# Nanobody substitutions at the wing of a MarR-type domain

The target is an HTH marR-type domain protein from the Terrabacteria group; proteins of this family are typically DNA-binding transcriptional regulators. The binder is a nanobody. Its site on the target poses a mixed chemical problem. Two strands (Leu104 to Pro107 and Val115 to Ala119) and the loop joining them offer prolines and aliphatic side chains, but these sit among Arg105, His106, His108, Lys112 and Arg113. A nearby helix and loop add Gln68, Gly71, Asp72 and Pro73. A binder must cover the greasy patches without stranding polar groups.

All structures and outcomes here are computed, and no experiment has checked them. Binder residues are numbered sequentially along the chain, not by an antibody scheme.

Target sequence: MPDQHATAAPFDASGYWYSSSTEERGVTVLNTLRAYRAAEVAMRARTRKSMKMNDTDLAALRFLLRAQRLGDPVSAKELAAQLKITSASTSVLINRLVASGHMLRHPHPTDKRAVLLTATGDSNSEVRDTMAAMHARMISTAESLDADEATAVVGFLQRMTAAIEIDDHHVDGDPTDAPDAAGTAGTAGAGHPAS

Starting nanobody, the first parent: QVQLQESGGGLVQAGGSLRVSCAASGRTSSISMTAWFRQAPGKEREFLAAMFDNGMTWYGDSVRGRFTISRDYAKNSVDLQLDGLRPEDTAVYYCAAYGPGSDSDDTSSPSYWGQGTQVTVSS

This is the structural model for those sequences.
């Protein structure tokens, strides 16, 4: 980051900036986390678009690849059931993935009205390779943290995970674990409604 | 142009074993699946097992656990090991090769059949 938080003028011991800095630091952390989550969602959408496949297509290929490892042939009916889509939607999906070279049909040896489906070797390699480069960059980024940084990040993420797993469906609306910021209506500026 | 030649049939006593082989020649790269069937006199042809081009295997219910399909790359063949043979396994054993399916209407017979090999199991 080129322009890090430029240090401002000297502080006195008034306390204002401690309260303001603590609240600002918390908001900055949360906004940064939100930005990362948005980038991750966008990255997953770009990956699907780059492969010219939607989420259901990828689920179909993953299911076929797993069945192939287990020696379990998959019919179009079984694929439809697994994906929880209609037979018509399944036919469209199969036609698209066969046309793109990701899936093959085979005759069914005992049911002349049925076909068996497999994923091609290109499908396995393409799915694997698309994700590998991104994962390698993420691993490299995580490995760039020193020990103290890694401990802080892990601890924070674990506590945030725990916080969002609490189910707050009761009518108790008062948050009791406000940050140690000066509990002014100080969230007033942070919650500015833009929309 | 694929030609299939079965071999390995013969006479065997109940409880015995045989290995039947389906050797393929010609444009074998067009084969997506090779299957074994059998037909006893007066009965319908019965599916036994299939070998897909990716190496996946699949077995009919009647022969589960007794028959094993495999590929022999040196002989360019798809073989069926018949173990625990019983007199009711007496039949002509056929191999068949299929090209890739094109869509759901294409449910026709295999592209190629072998001549068959007789397996006879005596009591």
């Amino acid at each position: 980051m080129p322009d890090q938080h430029a240090t401002a003028a000297p502080f006195d011991a008034s306390g204002y900036w401690y309260s303001s800095s603590t609240e600002e630091r918390g908001v900055t952390v949360l906004n940064t986390l939100r930005a990362y989550r948005a980038a991750e969602v966008a990255m997953r959408a770009r990956t699907r678009k780059s492969m010219k496949m939607n989420d259901t297509d990828l689920a179909a290929l993953r299911f076929l690849l797993r069945a192939q490892r287990l020696g379990d042939p998959v019919s179009a009916k079984e694929l439809a059931a697994q994906l929880k889509i209609t037979s018509a939607s399944t036919s469209v999906l199969i036609n698209r993935l066969v046309a793109s070279g990701h899936m093959l049909r085979h005759p069914h040896p005992t049911d002349k009205r049925a076909v068996l489906l497999t994923a091609t070797g290109d499908s396995n390699s393409e799915v694997r390779d698309t994700m590998a480069a991104m994962h390698a960059r993420m691993i490299s980024t995580a490995e760039s943290l020193d020990a103290d940084e890694a401990t802080a990040v892990v601890g924070f993420l674990q506590r945030m995970t725990a916080a969002i797993e609490i189910d707050d469906h009761h009518v108790d609306g008062d948050p009791t674990d406000a940050p140690d910021a000066a509990g002014t209506a100080g969230t007033a500026g942070a919650g500015h409604p833009a929309s | 142009q694929v030609q299939l030649q079965e071999s390995g049939g013969g006479l065997v006593q109940a409880g015995g074993s045989l290995r039947v082989s389906c050797a393929a020649s010609g444009r074998t790269s067009s084969i997506s699946m090779t299957a074994w069937f059998r037909q006893a006199p007066g009965k319908e042809r019965e599916f036994l097992a299939a070998m897909f081009d990716n190496g996946m295997t699949w077995y009919g219910d009647s022969v589960r656990g007794r028959f094993t399909i495999s590929r022999d790359y040196a002989k360019n063949s798809v073989d069926l090991q018949l173990d625990g043979l019983r007199p009711e396994d007496t039949a002509v054993y056929y191999c068949a090769a299929y090209g890739p399916g094109s869509d759901s209407d294409d449910t026709s017979s295999p592209s190629y059949w072998g001549q068959g090999t007789q397996v006879t199991v005596s009591s």

## 1. F52L + D103S

The paired substitutions F52L and D103S are predicted to destabilize the complex, so the parent stayed. In the parent, Phe52 in CDR2 packed against the target's His106 and Leu116, while Asp103 in CDR3 made only slight contact with Arg105. The variant's pose was too uncertain to show what replaced them. Leucine is smaller than phenylalanine and lacks its ring, which may have cost contact, though the loss of Asp103 could also matter.

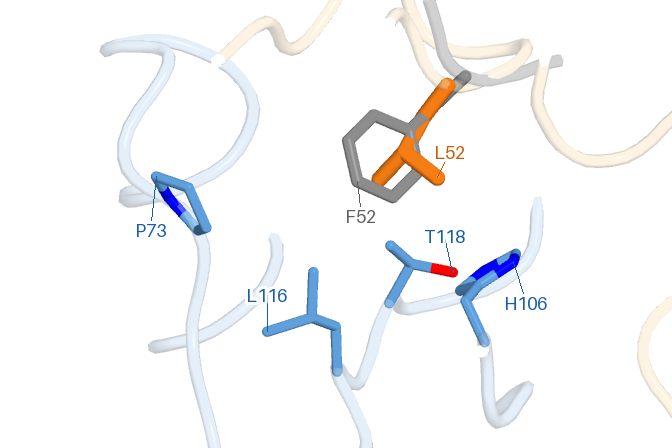
Close-up of F52L, with the old side chain gray, the new one orange, and the target's Pro73, His106, Leu116 and Thr118 blue. Only one of the repeated predictions is pictured each time, with dashes for its possible hydrogen bonds; the discussion ignores those that don't recur across predictions.

## 2. N54V + M56E + D103S

With N54V, M56E and D103S together, computed binding went down, and the parent was kept. Two of the changes fell in CDR2: Met56 lay against the target's Gln68, Gly71 and Pro73, and Asn54 lightly touched Gln68 and Thr118. Asp103 had its slight contact with Arg105. No reliable pose emerged for the variant. Glutamate puts a negative charge where an uncharged side chain had packed, a plausible but unisolated cause.

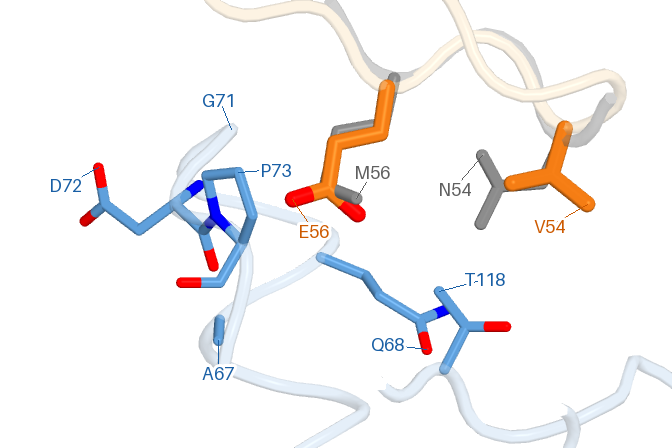
Close-up of M56E and N54V, laid onto the earlier design's pose, with the target's Gln68, Gly71, Asp72, Pro73 and Thr118 among the residues drawn.

## 3. S32E + Y98H + S104Y

The trio S32E, Y98H and S104Y made a poorer predicted binder than the parent, which remained in place. Tyr98 in CDR3 had packed on the target's Pro107. Ser32 in CDR1 only grazed His106, and Ser104 in CDR3 had no lasting contact. The new contacts could not be modelled with confidence. Histidine's smaller, more polar ring may suit Pro107 less well than tyrosine's, but the trial does not separate the three changes.

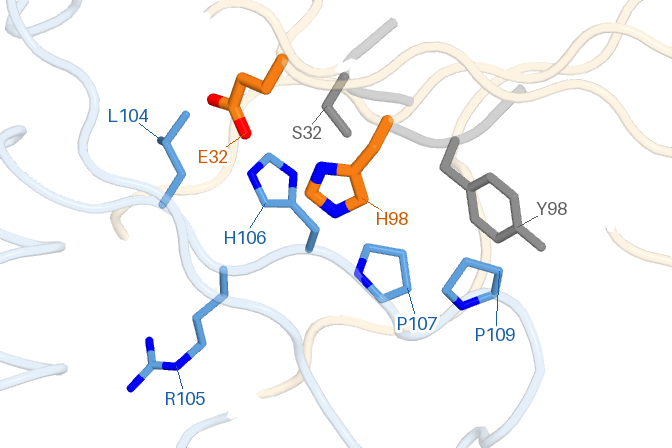
Close-up of S32E and Y98H, with the target's Leu104, Arg105, His106, Pro107 and Pro109 drawn.

## 4. W58G + G99S

Substituting W58G and G99S is expected to give a weaker binder, and the parent did not change. Trp58 in CDR2 had spanned the target's Pro73, His108, Pro109 and Leu116; Gly99 in CDR3 merely brushed Pro107. The variant's pose was unreliable. Glycine has no side chain to replace tryptophan's broad surface, which probably contributed to the loss, although G99S was changed too.

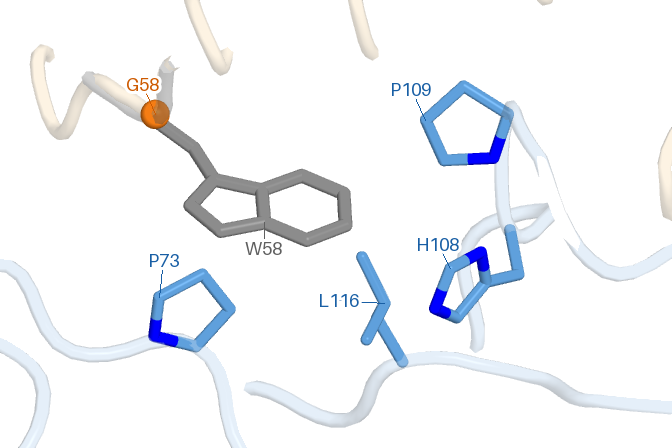
Close-up of W58G, laid onto the earlier design's pose, with the target's Pro73, His108, Pro109 and Leu116 drawn.

## 5. Y98F + S108D

Y98F and S108D, both in CDR3, are together predicted to stabilize the complex, and the variant became the new parent. Phe98 kept the packing of Tyr98 on the target's Pro107. Asp108 lost the faint contact that Ser108 had made with Lys112. Elsewhere, the backbone of Ser32 gained a hydrogen bond to His106. Phenylalanine has no hydroxyl to satisfy beside a proline, which may have helped, but the gain cannot be assigned to either substitution.

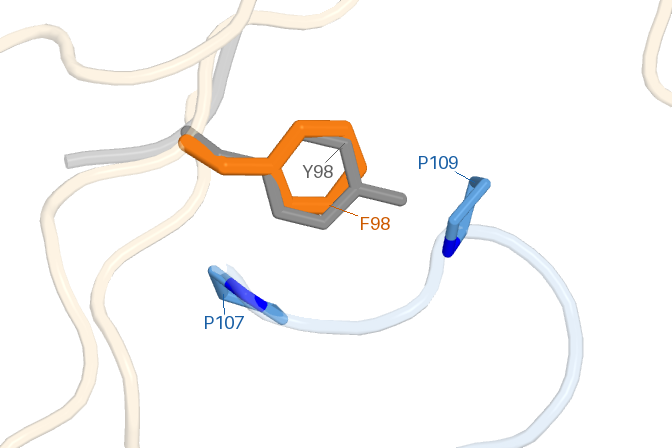
Close-up of Y98F, with the target's Pro107 and Pro109 drawn.

## 6. M33L + M56F + D106R

For M33L, M56F and D106R combined, the modelled interaction got stronger, and all three were carried into a new parent. Leu33 in CDR1 packed on the target's Pro107 as well as Pro109, which Met33 had already met. In CDR2, Phe56 kept the contacts of Met56 with Gln68, Gly71 and Pro73 and added Asp72 and Thr118. Arg106 in CDR3 swapped a slight touch on Lys112 for one on Val115.

Asn54 also gained a hydrogen bond to Thr118, and Phe98 reached Pro109. Against this, the backbone hydrogen bonds from Ser32 to His106 and from Gly101 to Arg105 disappeared. The wider packing may have outweighed those losses; no single change can be credited.

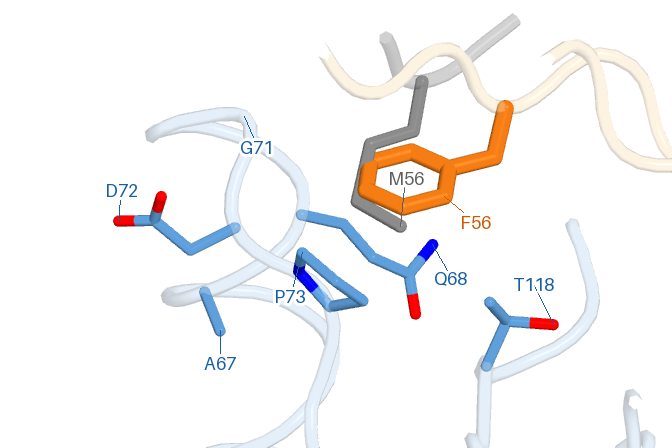
Close-up of M56F, with the target's Gln68, Gly71, Asp72, Pro73 and Thr118 among the residues drawn.

## 7. T57S + S104T + S111Y

T57S, S104T and S111Y together yielded a poorer predicted binder, leaving the parent as it was. Ser57 in CDR2 retained the light touch of Thr57 on the target's Gly71. In CDR3, Thr104 lost slight contacts with Asn95, Arg105 and Val115, and Tyr111 lost one with Lys112. These were all minor contacts, so they do not fully explain the result.

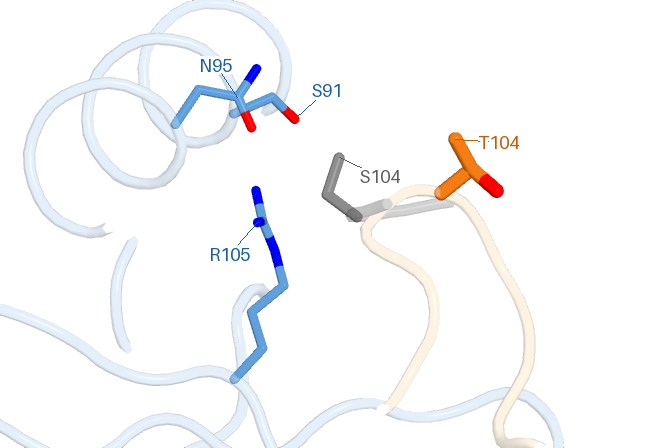
Close-up of S104T, with the target's Ser91, Asn95 and Arg105 drawn.

## 8. S32F + L33M + F56H

Combining S32F, L33M and F56H is predicted to destabilize the complex strongly, and the parent was retained. Ser32 had been hydrogen-bonded to the target's His106 and packed on Pro107, beside Leu33 on Pro107 and Pro109. Phe56 had covered Gln68, Gly71, Asp72, Pro73 and Thr118. None of the replacements could be placed reliably. Histidine is smaller and more polar than phenylalanine, so poorer packing at position 56 is one possible cause among three changes.

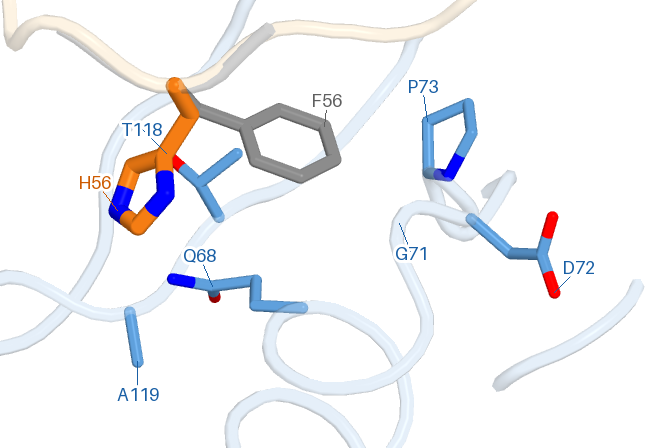
Close-up of F56H, laid onto the earlier design's pose, with the target's Gln68, Gly71, Asp72, Pro73, Thr118 and Ala119 drawn.

## 9. D53S + F98N + D103T

Computed binding went down sharply with D53S, F98N and D103T, so none was carried forward. Phe98 had packed on the target's Pro107 and Pro109. Asp53 in CDR2 had only light contact with Leu104 and His106, and Asp103 had none that lasted. The variant gave no dependable pose. Asparagine is small and polar, likely a poor substitute for an aromatic ring between prolines, but the other two changes leave some doubt.

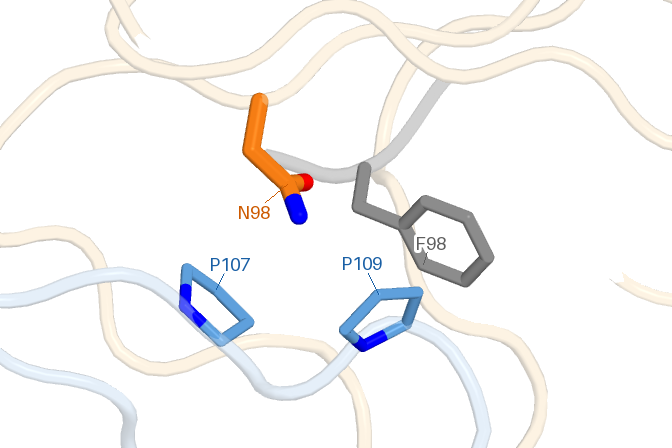
Close-up of F98N, with the target's Pro107 and Pro109 drawn.

## 10. W58L + D103W

The pair W58L and D103W is expected to be a much weaker binder, and the parent held. Trp58 had packed on the target's Pro73, His108, Pro109 and Leu116, whereas Asp103 had no steady partner. Where the new side chains would settle remained unclear. Leucine is hydrophobic but much smaller than tryptophan, so it may leave part of this surface uncovered; the bulky Trp103 could also have done harm.

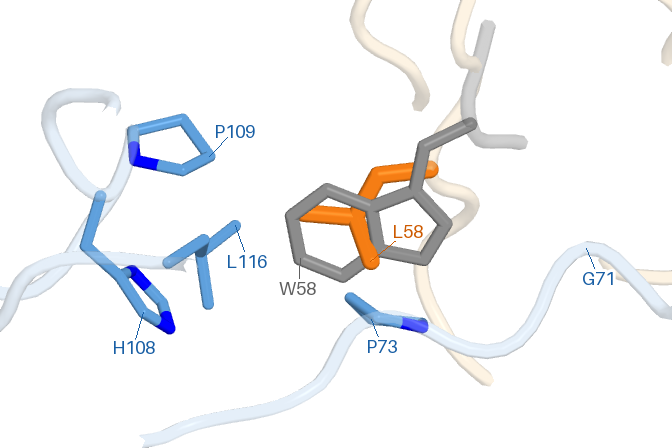
Close-up of W58L, with the target's Gly71, Pro73, His108, Pro109 and Leu116 drawn.

## 11. F56I + F98Y

F56I with F98Y greatly weakened the modelled interaction, and the parent was unchanged. Phe56 had covered the target's Gln68, Gly71, Asp72, Pro73 and Thr118, while Phe98 had packed on Pro107 and Pro109. The replacement contacts could not be resolved. Isoleucine keeps the hydrophobicity of phenylalanine but loses its aromatic ring, which may matter here. F98Y restored the starting residue's hydroxyl, and its share is unknown.

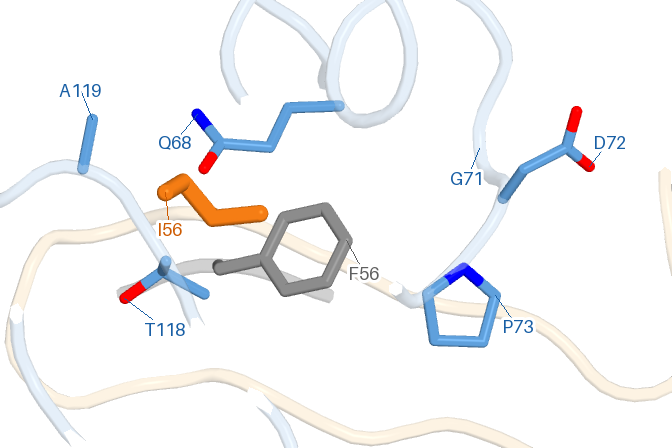
Close-up of F56I, with the target's Gln68, Gly71, Asp72, Pro73, Thr118 and Ala119 drawn.

## 12. A35H + F56I + S104F

A35H, F56I and S104F made a far poorer predicted binder, and the parent stayed. Phe56 had the same broad contacts as before. Ala35 in CDR1 just reached the target's Pro109, and Ser104 lightly met Asn95, Arg105 and Val115. The model offered no trustworthy arrangement for the variant. Losing the ring at position 56 may again have contributed, but two larger side chains arrived at the same time.

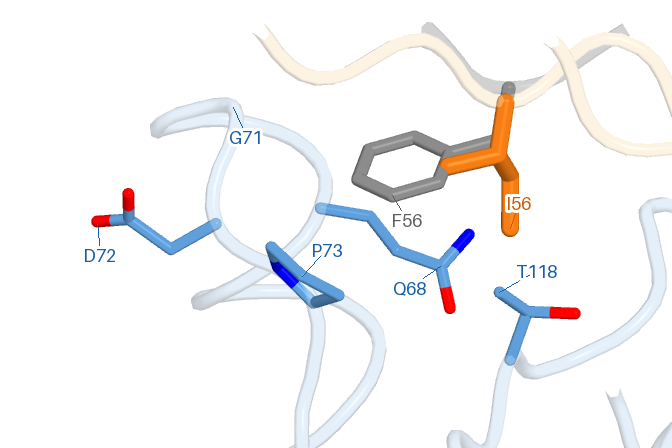
Close-up of F56I, laid onto the earlier design's pose, with the target's Gln68, Gly71, Asp72, Pro73 and Thr118 drawn.

## 13. P100E + G101L

P100E and G101L, neighbors in CDR3, gave a better predicted binder and became part of a new parent. Neither original residue had a steady contact with the target, and Glu100 made none either. Leu101, however, packed on Arg105, His106, Pro107 and Val115. The backbones of Asp103 and Arg106 gained hydrogen bonds to Arg105, while Ser109 lost its packing on Pro107. Leucine supplies a hydrophobic side chain where glycine had none, a likely source of the gain.

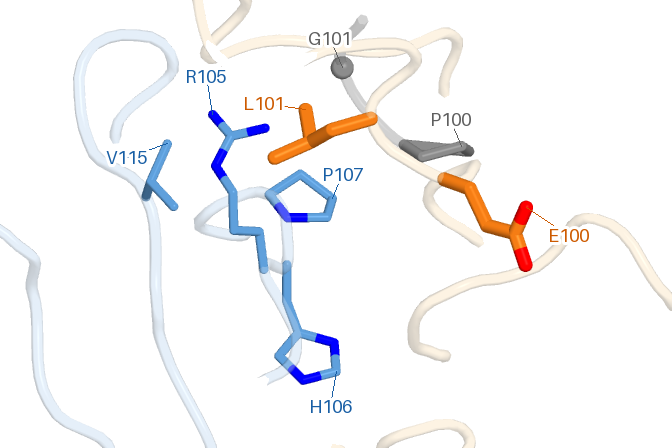
Close-up of G101L and P100E, with the target's Arg105, His106, Pro107 and Val115 drawn.

## 14. S29F + S30R

The CDR1 substitutions S29F and S30R left computed binding essentially unchanged, and the parent was kept. Neither serine had a steady contact with the target, and neither Phe29 nor Arg30 acquired one. A larger or charged side chain probably adds little where it does not reach the target.

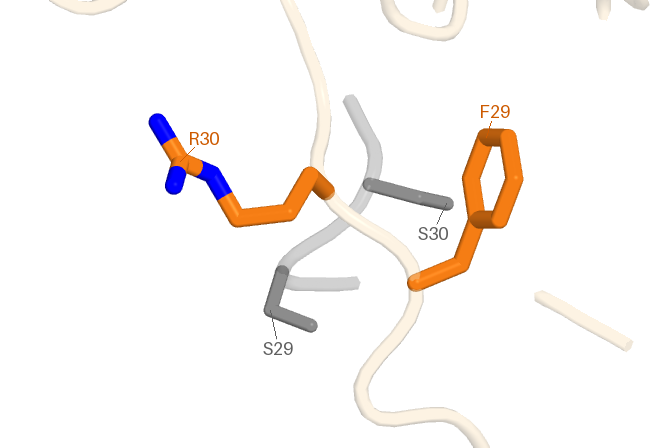
Close-up of S29F and S30R, where no target residue is close enough to be drawn.

## 15. F52W + F56T + L101N

F52W, F56T and L101N in combination are predicted to destabilize the complex severely, so the parent remained. Phe52 had packed on the target's His106 and Leu116, Phe56 on the patch from Gln68 to Pro73 and on Thr118, and Leu101 on Arg105, His106, Pro107 and Val115. The variant had no pose worth interpreting. Threonine and asparagine are smaller and more polar than the residues they replaced, which may have weakened two hydrophobic contacts at once; the effect of Trp52 is unresolved.

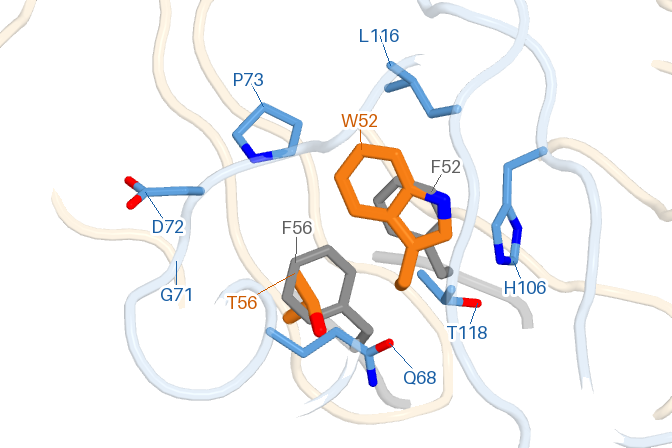
Close-up of F56T and F52W, with the target's Gln68, Gly71, Asp72, Pro73, His106, Leu116 and Thr118 drawn.

## 16. F98L + G99W + T107Y

With F98L, G99W and T107Y, all in CDR3, the modelled interaction got far weaker, and the parent was not replaced. Leu98 still packed on the target's Pro107 and Pro109, and Trp99 touched Pro107 no more than Gly99 had. Thr107 had used its side chain to hydrogen-bond the backbone of Lys112 and had packed on Arg113 and Val115; Tyr107 lost all of this. Backbone hydrogen bonds from Asp103, Ser104 and Arg106 to Arg105 vanished too. The added bulk at positions 99 and 107 may have disturbed the loop.

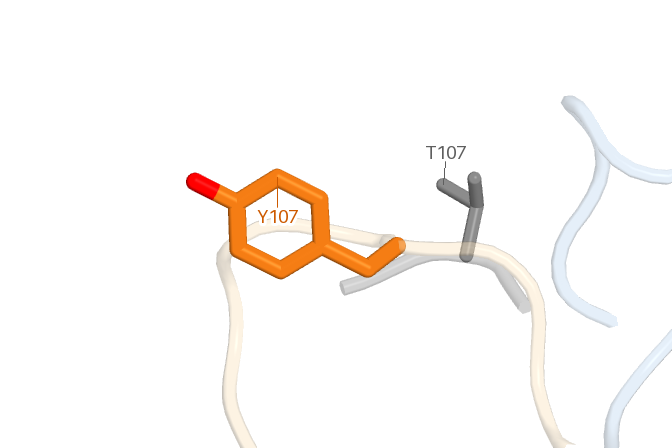
Close-up of T107Y, with the old binder laid onto the new pose and no target residue close enough to be drawn.

## The final design

The overall best was the parent formed in trial 13. It combines M33L, M56F, Y98F, P100E, G101L, D106R and S108D, and is predicted to bind far better than the starting nanobody. Confidence in its modelled interface is moderate.

Final nanobody: QVQLQESGGGLVQAGGSLRVSCAASGRTSSISLTAWFRQAPGKEREFLAAMFDNGFTWYGDSVRGRFTISRDYAKNSVDLQLDGLRPEDTAVYYCAAFGELSDSDRTDSPSYWGQGTQVTVSS

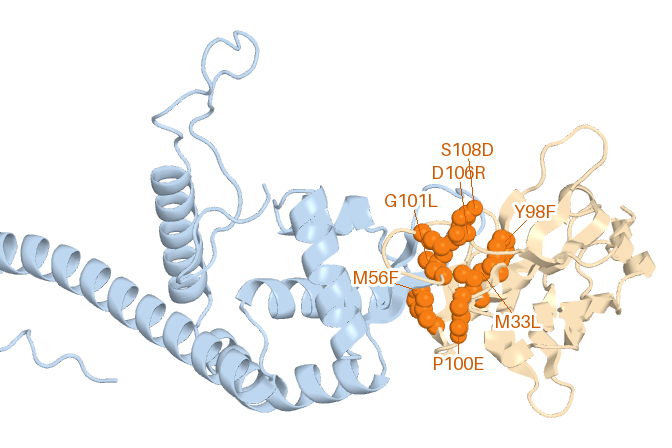
The whole final complex, with the target pale blue, the binder pale orange, and the side chains that differ from the start shown as orange spheres.

## What this target wants from a binder

The predictions favor broad hydrophobic side chains in CDR2. Phe56 covers the patch from Gln68 to Pro73 plus Thr118, and variants with histidine, isoleucine or threonine there all did much worse, though always alongside other changes. Trp58 should probably stay, since neither glycine nor leucine served in its place. Phe52 is best kept as well: both leucine and tryptophan appeared in weaker predicted designs.

In CDR3, phenylalanine at position 98 suits Pro107 and Pro109. Leucine kept those contacts in a design that failed for reasons not isolated, so the case for the ring is suggestive only. Leu101 adds useful hydrophobic cover, while the nearby backbone hydrogen bonds to Arg105 and the side-chain bond from Thr107 to Lys112's backbone look worth preserving. In CDR1, Leu33 fits the proline surface, and Ser32 offers a small polar partner for His106.

What to avoid, on this evidence, is putting small or polar side chains at the hydrophobic positions, or adding bulk within CDR3 without a clear contact to gain. Changes at positions 29 and 30 appear to matter little. Most substitutions were tried in groups, so these preferences are best treated as hypotheses to test one at a time.